# Shaping a nanobody against ribosomal protein uL22

The starting design is a nanobody that sits against a helical patch and neighbouring loops of uL22, a protein of the bacterial large ribosomal subunit. All structures and binding outcomes here come from computation, not measurement.

Target sequence: MECKAILKHVRLSPKKIQRYLNMVRGADIEMAVAKLETKKTPAAIAIKKLINSAAAQGSGKLFVKTIFATPGPALKRMRPGPFGRANMYKRRSSHITVALSETEKKK

Starting nanobody: QLQLVESGGGLVQAGGSMRLSCAASGSVSGYRMGWHRQAPGKQRELVAAIRDGLTSYDDSVKGRFTISRDNTKNTVYLQMNSLKVEDTAVYYCARVDESSDGYPIYWGQGTQVTVSS

Here is the predicted structure of the unmutated complex.
Amino acid sequence: MECKAILKHVRLSPKKIQRYLNMVRGADIEMAVAKLETKKTPAAIAIKKLINSAAAQGSGKLFVKTIFATPGPALKRMRPGPFGRANMYKRRSSHITVALSETEKKK
Amino acid sequence: QLQLVESGGGLVQAGGSMRLSCAASGSVSGYRMGWHRQAPGKQRELVAAIRDGLTSYDDSVKGRFTISRDNTKNTVYLQMNSLKVEDTAVYYCARVDESSDGYPIYWGQGTQVTVSS
């Protein structure tokens, strides 16, 4: 049985999230969570909760088999710019998907 | 206020063994305890962690280091075998607490481990 979870609508671009994903990819979940706990950012906290959510579906020693971010919907916002100019910008979001495995990756 | 005090560091020849201890002024049970190390000019890195009997290790130390704890003495240990020069670092004990705003980490002052060739 493959333990999976998805976290939708993370308010960071996939590029910014990638550093955290690389920290945990392939690691056992205890090391992955411990590494994330040393970071104090909302992204690290969210990814820790995601891994724990997936882990609750299984038992025993689990490894981060795959973890990736995909673009989520962007929300268009209007803000007053400097000197009275109106700006439109997109608020980027991402979805993060994790799959855990009972088998450590070869390598 | 929680205090963590590391001991057991020193000079050792490559291939040798050393055991570090971390005495806590409070409980180690129910928390993630960890050993981190920081070599000169490098970022602090997690090498071993223990939570409720579950242990985990960085790939660079697997098979050589063993983390353990004694809940009645509030002490965490790191047994380091087959030491290599690259294991030279200041080793820090850490306890991770849950809080409303994150995961405060309590750090010890560190103990120097020097592995000579």

Numbering runs sequentially along each chain, not by an antibody scheme. The binder's Arg32, in CDR1, forms salt bridges with target Glu30 and Glu37, and its Arg51, in CDR2, also pairs with Glu30. CDR3 reaches target Glu37, Thr38, Lys40 and Lys48. From the framework, Leu46 rests on target Met31 and Ala34, while Lys62 pairs with target Glu104.

Each round mutates the incumbent, the best binder so far. Mutations carry forward only when their variant replaces it.

## CDR2 and CDR3 along the acidic patch

Round 1. Would the binder bind better or worse after Ser56 to Val and Gly102 to Asp?

Prediction: Worse, apparently. In CDR2, Ser56 hydrogen-bonds to target Asp28 and the backbone of Met31, which valine's side chain cannot do. The variant has no reliable placement. Losing those bonds may be why, though Asp102 also adds charge at a CDR3 position that had no stable contact.

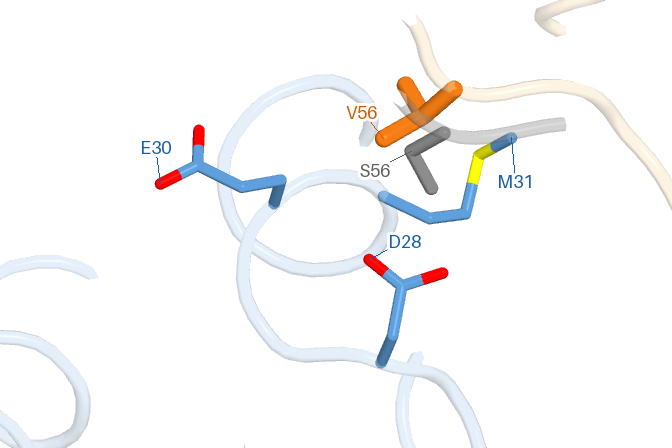
Ser56 to Val beside target Asp28, Glu30 and Met31, with the old side chain gray, the new one orange and target residues blue. Only one of the repeated predictions is pictured each time, with dashes for its possible hydrogen bonds; only those that persist from model to model count as bonds in the text.

Round 2. Does the variant with Arg51 to Asn and Val96 to Arg bind more tightly than the incumbent?

Prediction: No, far less tightly. Asparagine cannot keep the salt bridge to target Glu30, and a long arginine may crowd the spot where Val96 meets target Glu37, despite its attractive charge. No dependable pose emerges to check either idea.

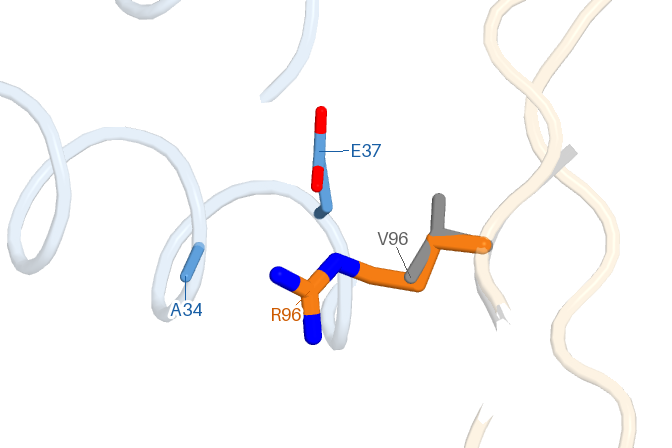
Val96 to Arg near target Ala34 and Glu37, overlaid on the incumbent's pose.

Round 3. Would you expect Arg51 to Ile, Leu54 to Ala and Ile105 to Leu to help the binder engage the target?

Prediction: No, they should greatly hinder it. Arg51 and Leu54 both meet target Glu30, while Ile105 lies against target Thr38 and Lys40. Removing a charge and trimming or reshaping the packing plausibly explains why the variant's position becomes uncertain.

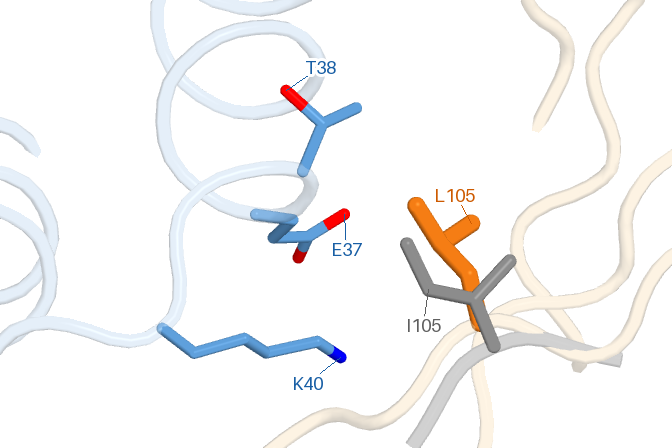
Ile105 to Leu near target Glu37, Thr38 and Lys40, overlaid on the incumbent's pose.

Round 4. Would Tyr57 to Glu, Glu98 to Gln and Tyr103 to Asp be a step backward?

Prediction: No, a step forward. Glu98 pairs with target Lys48 but sits near the like charge of target Glu37, which neutral Gln98 only brushes. Asp103 takes over the Lys48 salt bridge, giving up tyrosine's packing and its backbone hydrogen bond to target Lys40. Position 57 grazes target Met31 either way. Elsewhere, Leu54 gains contact with target Gly60, and Ser56 loses its bond to Met31.

Reduced repulsion at 98 may help, but Asp103 is itself near Glu37, and no mutation is tested alone. All three carry forward in the new incumbent.

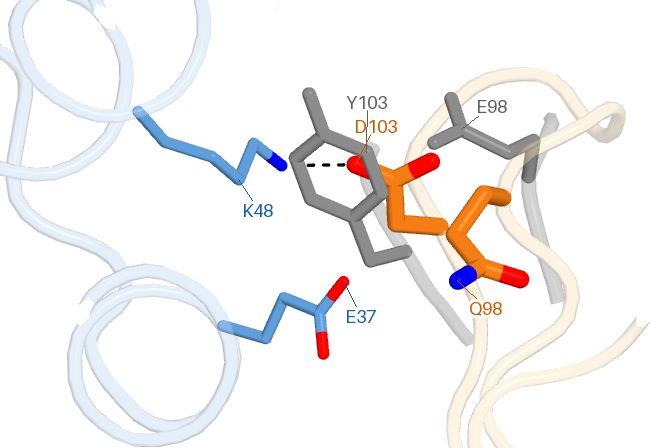
Tyr103 to Asp and Glu98 to Gln near target Glu37 and Lys48, with the old binder overlaid on the new pose.

## Around target Glu30 and Glu37

Round 5. Is binding better or worse after Arg32 to Ala, Val96 to Asn and Ile105 to Leu?

Prediction: Much worse. Alanine can neither bridge target Glu30 and Glu37 nor cover Val33 and Ala34 as arginine does. That likely contributes to the lack of a settled pose, though the other mutations also alter residues touching target Glu37 and Thr38.

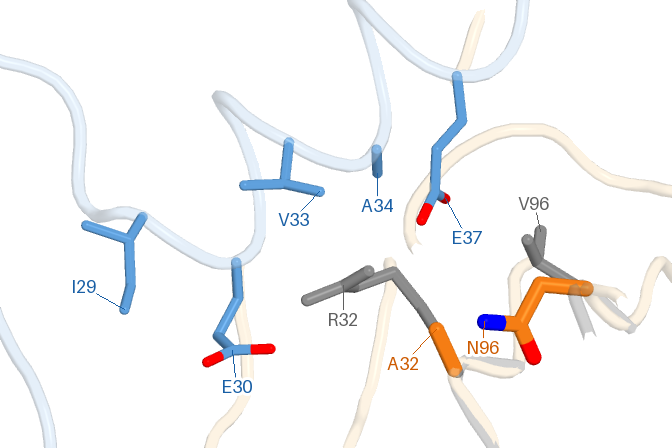
Arg32 to Ala and Val96 to Asn near target Glu30, Val33, Ala34 and Glu37, overlaid on the incumbent's pose.

Round 6. Do Arg51 to Tyr, Thr55 to Trp and Glu57 to Asp give tighter binding than the incumbent's?

Prediction: No, weaker. Tyr51 holds no steady contact where arginine paired with target Glu30, which is the likeliest cost. Trp55 keeps the hydrogen bond from its backbone to target Lys61, and Asp57 still skims target Met31. New packing of binder Asp58 against Met31 does not appear to compensate.

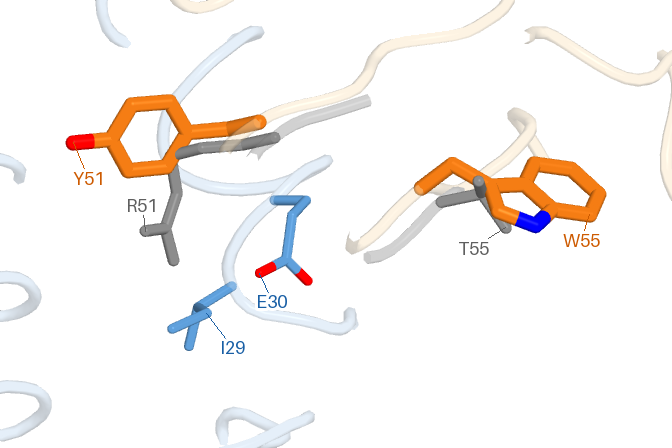
Thr55 to Trp and Arg51 to Tyr, shown with target Ile29 and Glu30.

Round 7. Should Arg51 to Tyr, Asp52 to Gly and Gln98 to Glu help engagement?

Prediction: No, they should hinder it severely. The binder loses a positive charge at target Glu30 and regains a negative one near target Glu37, probably a poor match for this acidic surface. Asp52 had no consistent contact, and the variant cannot be placed reliably.

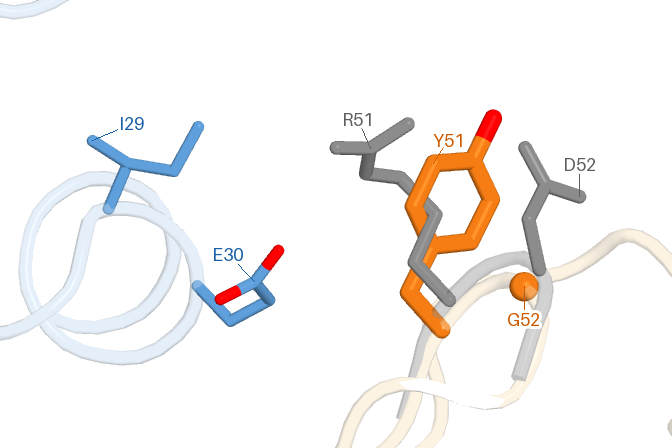
Arg51 to Tyr and Asp52 to Gly, shown with target Ile29 and Glu30.

Round 8. Would Arg32 to Ala, Thr55 to Ser and Ser56 to Ala set the binder back?

Prediction: Yes, binding worsens sharply. Arg32's salt bridges go, as does the Ser56 hydroxyl that bonds to target Asp28. Serine at 55 could in principle keep the backbone bond to target Lys61, but the complex is too uncertain to tell.

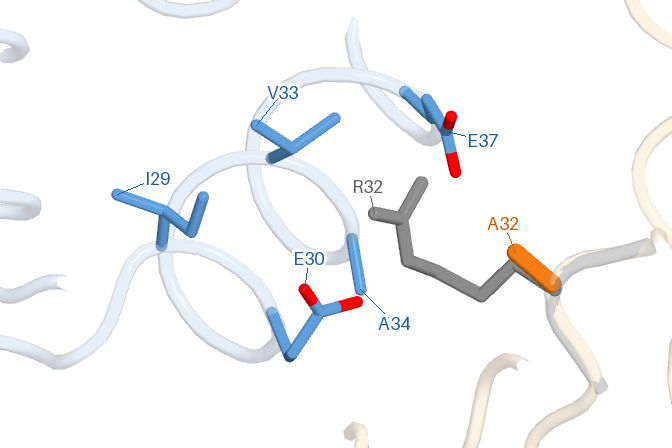
Arg32 to Ala near target Glu30, Val33, Ala34 and Glu37, overlaid on the incumbent's pose.

## CDR3 beside target Glu37 and Thr38

Round 9. Would binding be better or worse with Gln98 to Glu and Ile105 to Val?

Prediction: Far worse, apparently. Glutamate returns a negative charge beside target Glu37, and valine shortens the side chain resting on target Thr38. Either modest change could account for the absence of a convincing pose.

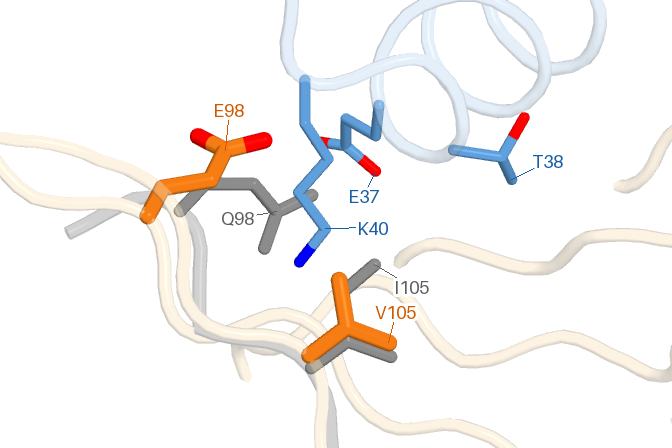
Ile105 to Val and Gln98 to Glu near target Glu37, Thr38 and Lys40.

Round 10. Does a variant with Gln98 to Glu and Ile105 to Thr hold the target more tightly than the incumbent?

Prediction: No, much less tightly. Here the model does place Glu98 near target Glu37, supporting repulsion as an explanation. Thr105 trades packing against target Thr38 for a hydrogen bond to target Lys40, so a new polar bond does not guarantee a better interface.

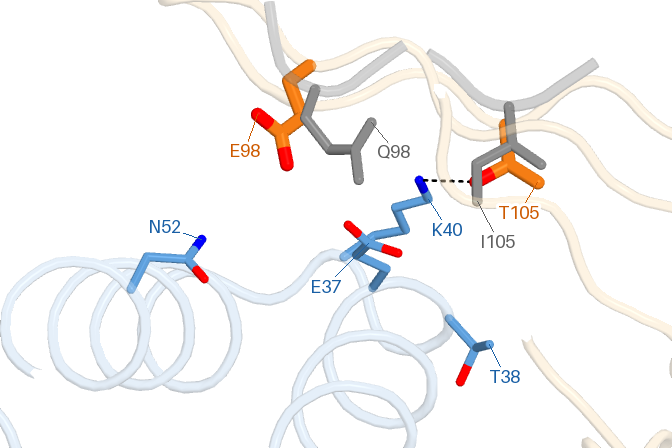
Ile105 to Thr and Gln98 to Glu with target Glu37, Thr38, Lys40 and Asn52.

## The CDR2 and CDR3 flanks

Round 11. Would you expect Asp52 to Gly, Leu54 to Ala and Gln98 to Glu to aid engagement?

Prediction: No, it should suffer badly. Leu54 lies against target Glu30, Gly60 and Lys61, a span alanine is probably too small to fill. Gly52 may also loosen CDR2, and Glu98 may repel target Glu37. No trustworthy arrangement emerges.

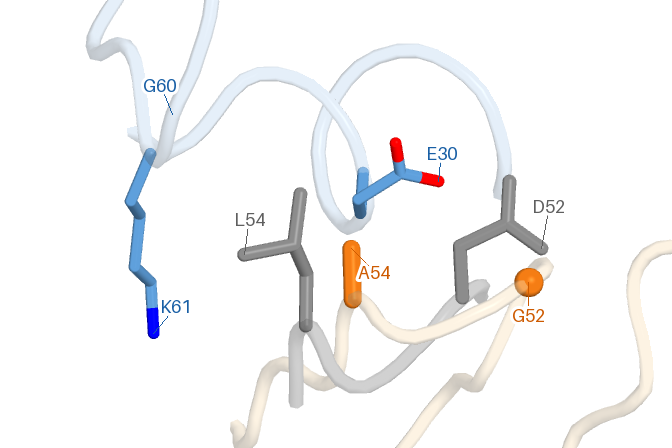
Leu54 to Ala and Asp52 to Gly with target Glu30, Gly60 and Lys61.

Round 12. Would Ser56 to His and Val96 to Lys be a step backward?

Prediction: Yes, a large one. Small Ser56 fits against target Asp28 and Met31, where a ring may lack room. Lysine could complement target Glu37 but is longer and more flexible than the valine packed there. The variant's placement remains unresolved.

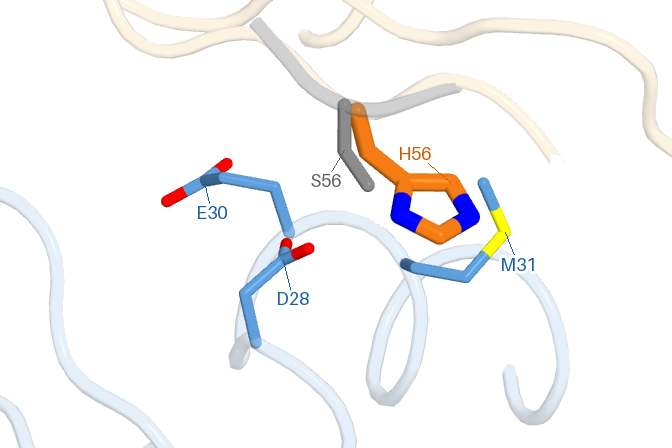
Ser56 to His near target Asp28, Glu30 and Met31, overlaid on the incumbent's pose.

Round 13. Does the binder fare better or worse after Leu54 to Phe, Asp103 to Glu and Ile105 to Val?

Prediction: Much worse. Each mutation keeps its broad chemistry but changes size, respectively beside target Gly60, in the salt bridge to target Lys48 and against target Thr38. The loss of a clear pose suggests that shape matters at one or more of these sites.

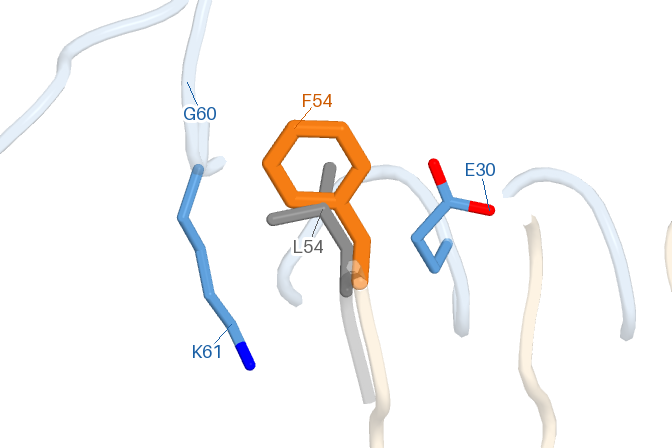
Leu54 to Phe near target Glu30, Gly60 and Lys61.

Round 14. Do Glu57 to Leu, Gln98 to Leu and Ile105 to Lys tighten binding relative to the incumbent?

Prediction: No, they weaken it greatly. Glu57 and Gln98 only graze target Met31 and Glu37. Ile105 makes a firmer contact with target Thr38, where lysine may be repelled by nearby target Lys40. Without a reliable pose, that remains a guess.

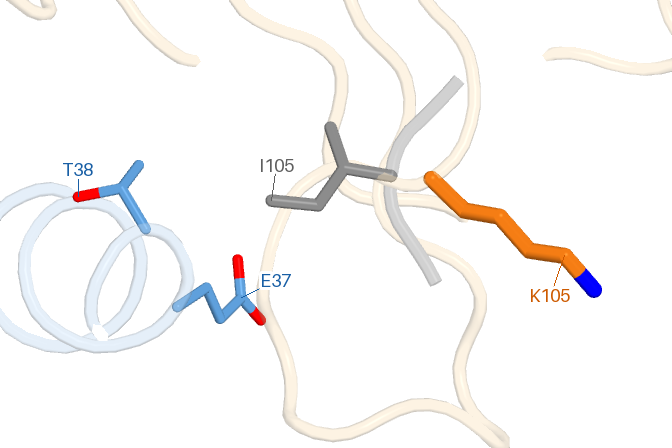
Ile105 to Lys near target Glu37 and Thr38, overlaid on the incumbent's pose.

Round 15. Should Arg51 to Tyr, Gln98 to Glu and Pro104 to Ile help the binder engage?

Prediction: No, they should strongly hinder it. As in round 7, the charge changes probably suit neither target Glu30 nor Glu37, and the binder's position is uncertain. Pro104 has no lasting contact, though its ring may help shape CDR3.

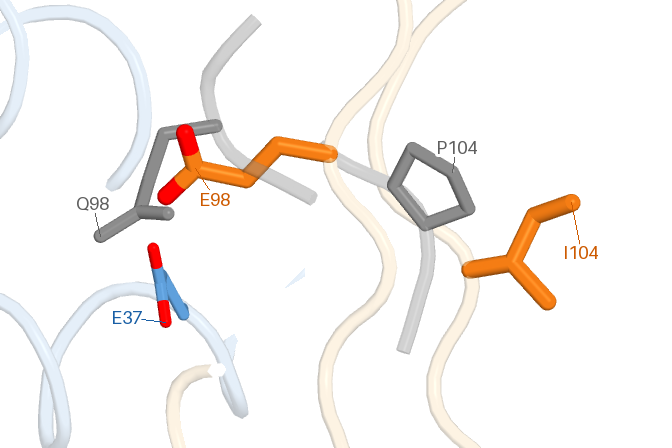
Gln98 to Glu and Pro104 to Ile, shown with target Glu37.

Round 16. Would Ser56 to Gly and Val96 to His set this binder back?

Prediction: No, they move it forward. His96 keeps valine's packing against target Glu37, adds a hydrogen bond to it and reaches target Ala34. Gly56 gives up the bond to target Asp28 and only brushes that region, while binder Ala49 now meets target Glu30. Binder Asp103 loses both its salt bridge to target Lys48 and its proximity to Glu37.

Glycine may let CDR2 settle closer while histidine combines packing with polarity, but their effects cannot be separated. Both carry forward in the new incumbent.

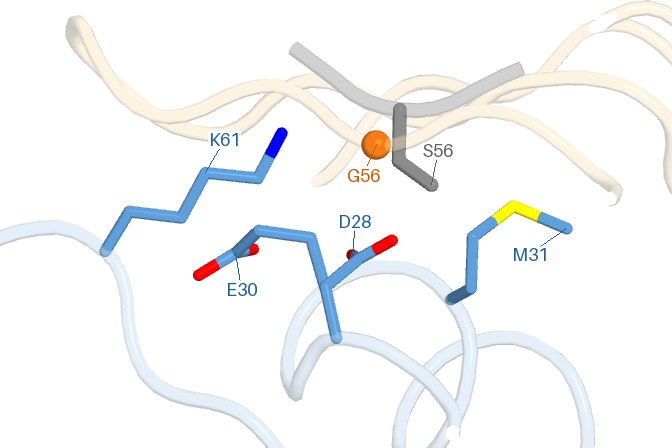
Ser56 to Gly near target Asp28, Glu30, Met31 and Lys61.

Round 17. Would the binder bind better or worse after Leu54 to Ile and Gly56 to Leu?

Prediction: Far worse. Gly56 already skims target Asp28, Glu30, Met31 and Lys61, so leucine probably overfills the space. Isoleucine also changes the branching of the residue lying on target Glu30 and Gly60. No dependable pose remains.

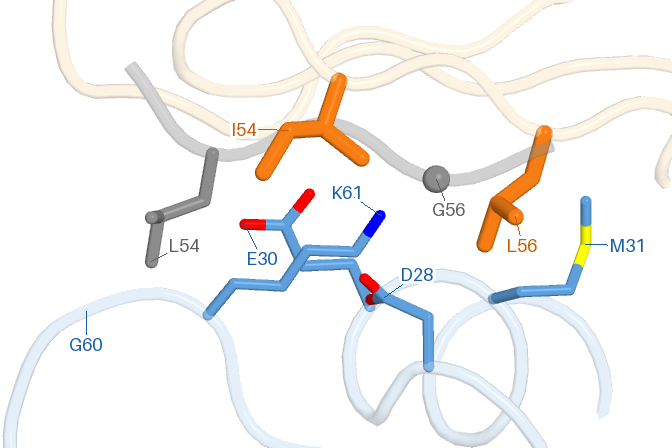
Gly56 to Leu and Leu54 to Ile near target Asp28, Glu30, Met31, Gly60 and Lys61.

## The whole interface

The best design comes from round 16 and carries Ser56 to Gly, Tyr57 to Glu, Val96 to His, Glu98 to Gln and Tyr103 to Asp. It is predicted to bind far better than the start, with moderate confidence in the modelled interface.

Final nanobody: QLQLVESGGGLVQAGGSMRLSCAASGSVSGYRMGWHRQAPGKQRELVAAIRDGLTGEDDSVKGRFTISRDNTKNTVYLQMNSLKVEDTAVYYCARHDQSSDGDPIYWGQGTQVTVSS

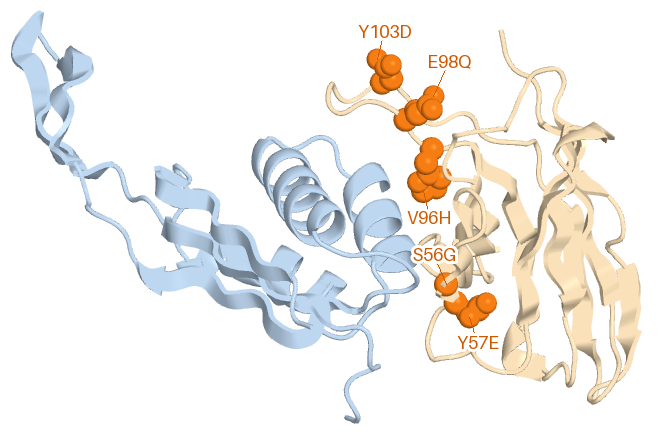
The final complex, with the target pale blue, the binder pale orange and side chains that differ from the start as orange spheres.

What does this target want from a binder? The predictions favor arginines at binder positions 32 and 51 against target Glu30, with Arg32 also reaching target Glu37. Beside Glu37, they favor histidine at 96 and neutral glutamine at 98. Position 56 seems best kept tiny. Aliphatic side chains supply the surrounding packing: Leu46 on target Met31, Ala34 and Lys35, Leu54 on target Glu30 and Gly60, and Ile105 on target Thr38. At the edges, the binder's Thr55 backbone bonds to target Lys61, and its Asp97 and Lys62 pair with target Lys48 and Glu104, although neither of these, nor Leu46, is tested by mutation.

The predictions disfavor removing either arginine, restoring glutamate at 98, adding bulk at 56, placing Arg, Lys or Asn at 96, and replacing Leu54 or Ile105 even with close relatives. Because every round combines mutations, these preferences are inferences from patterns across variants.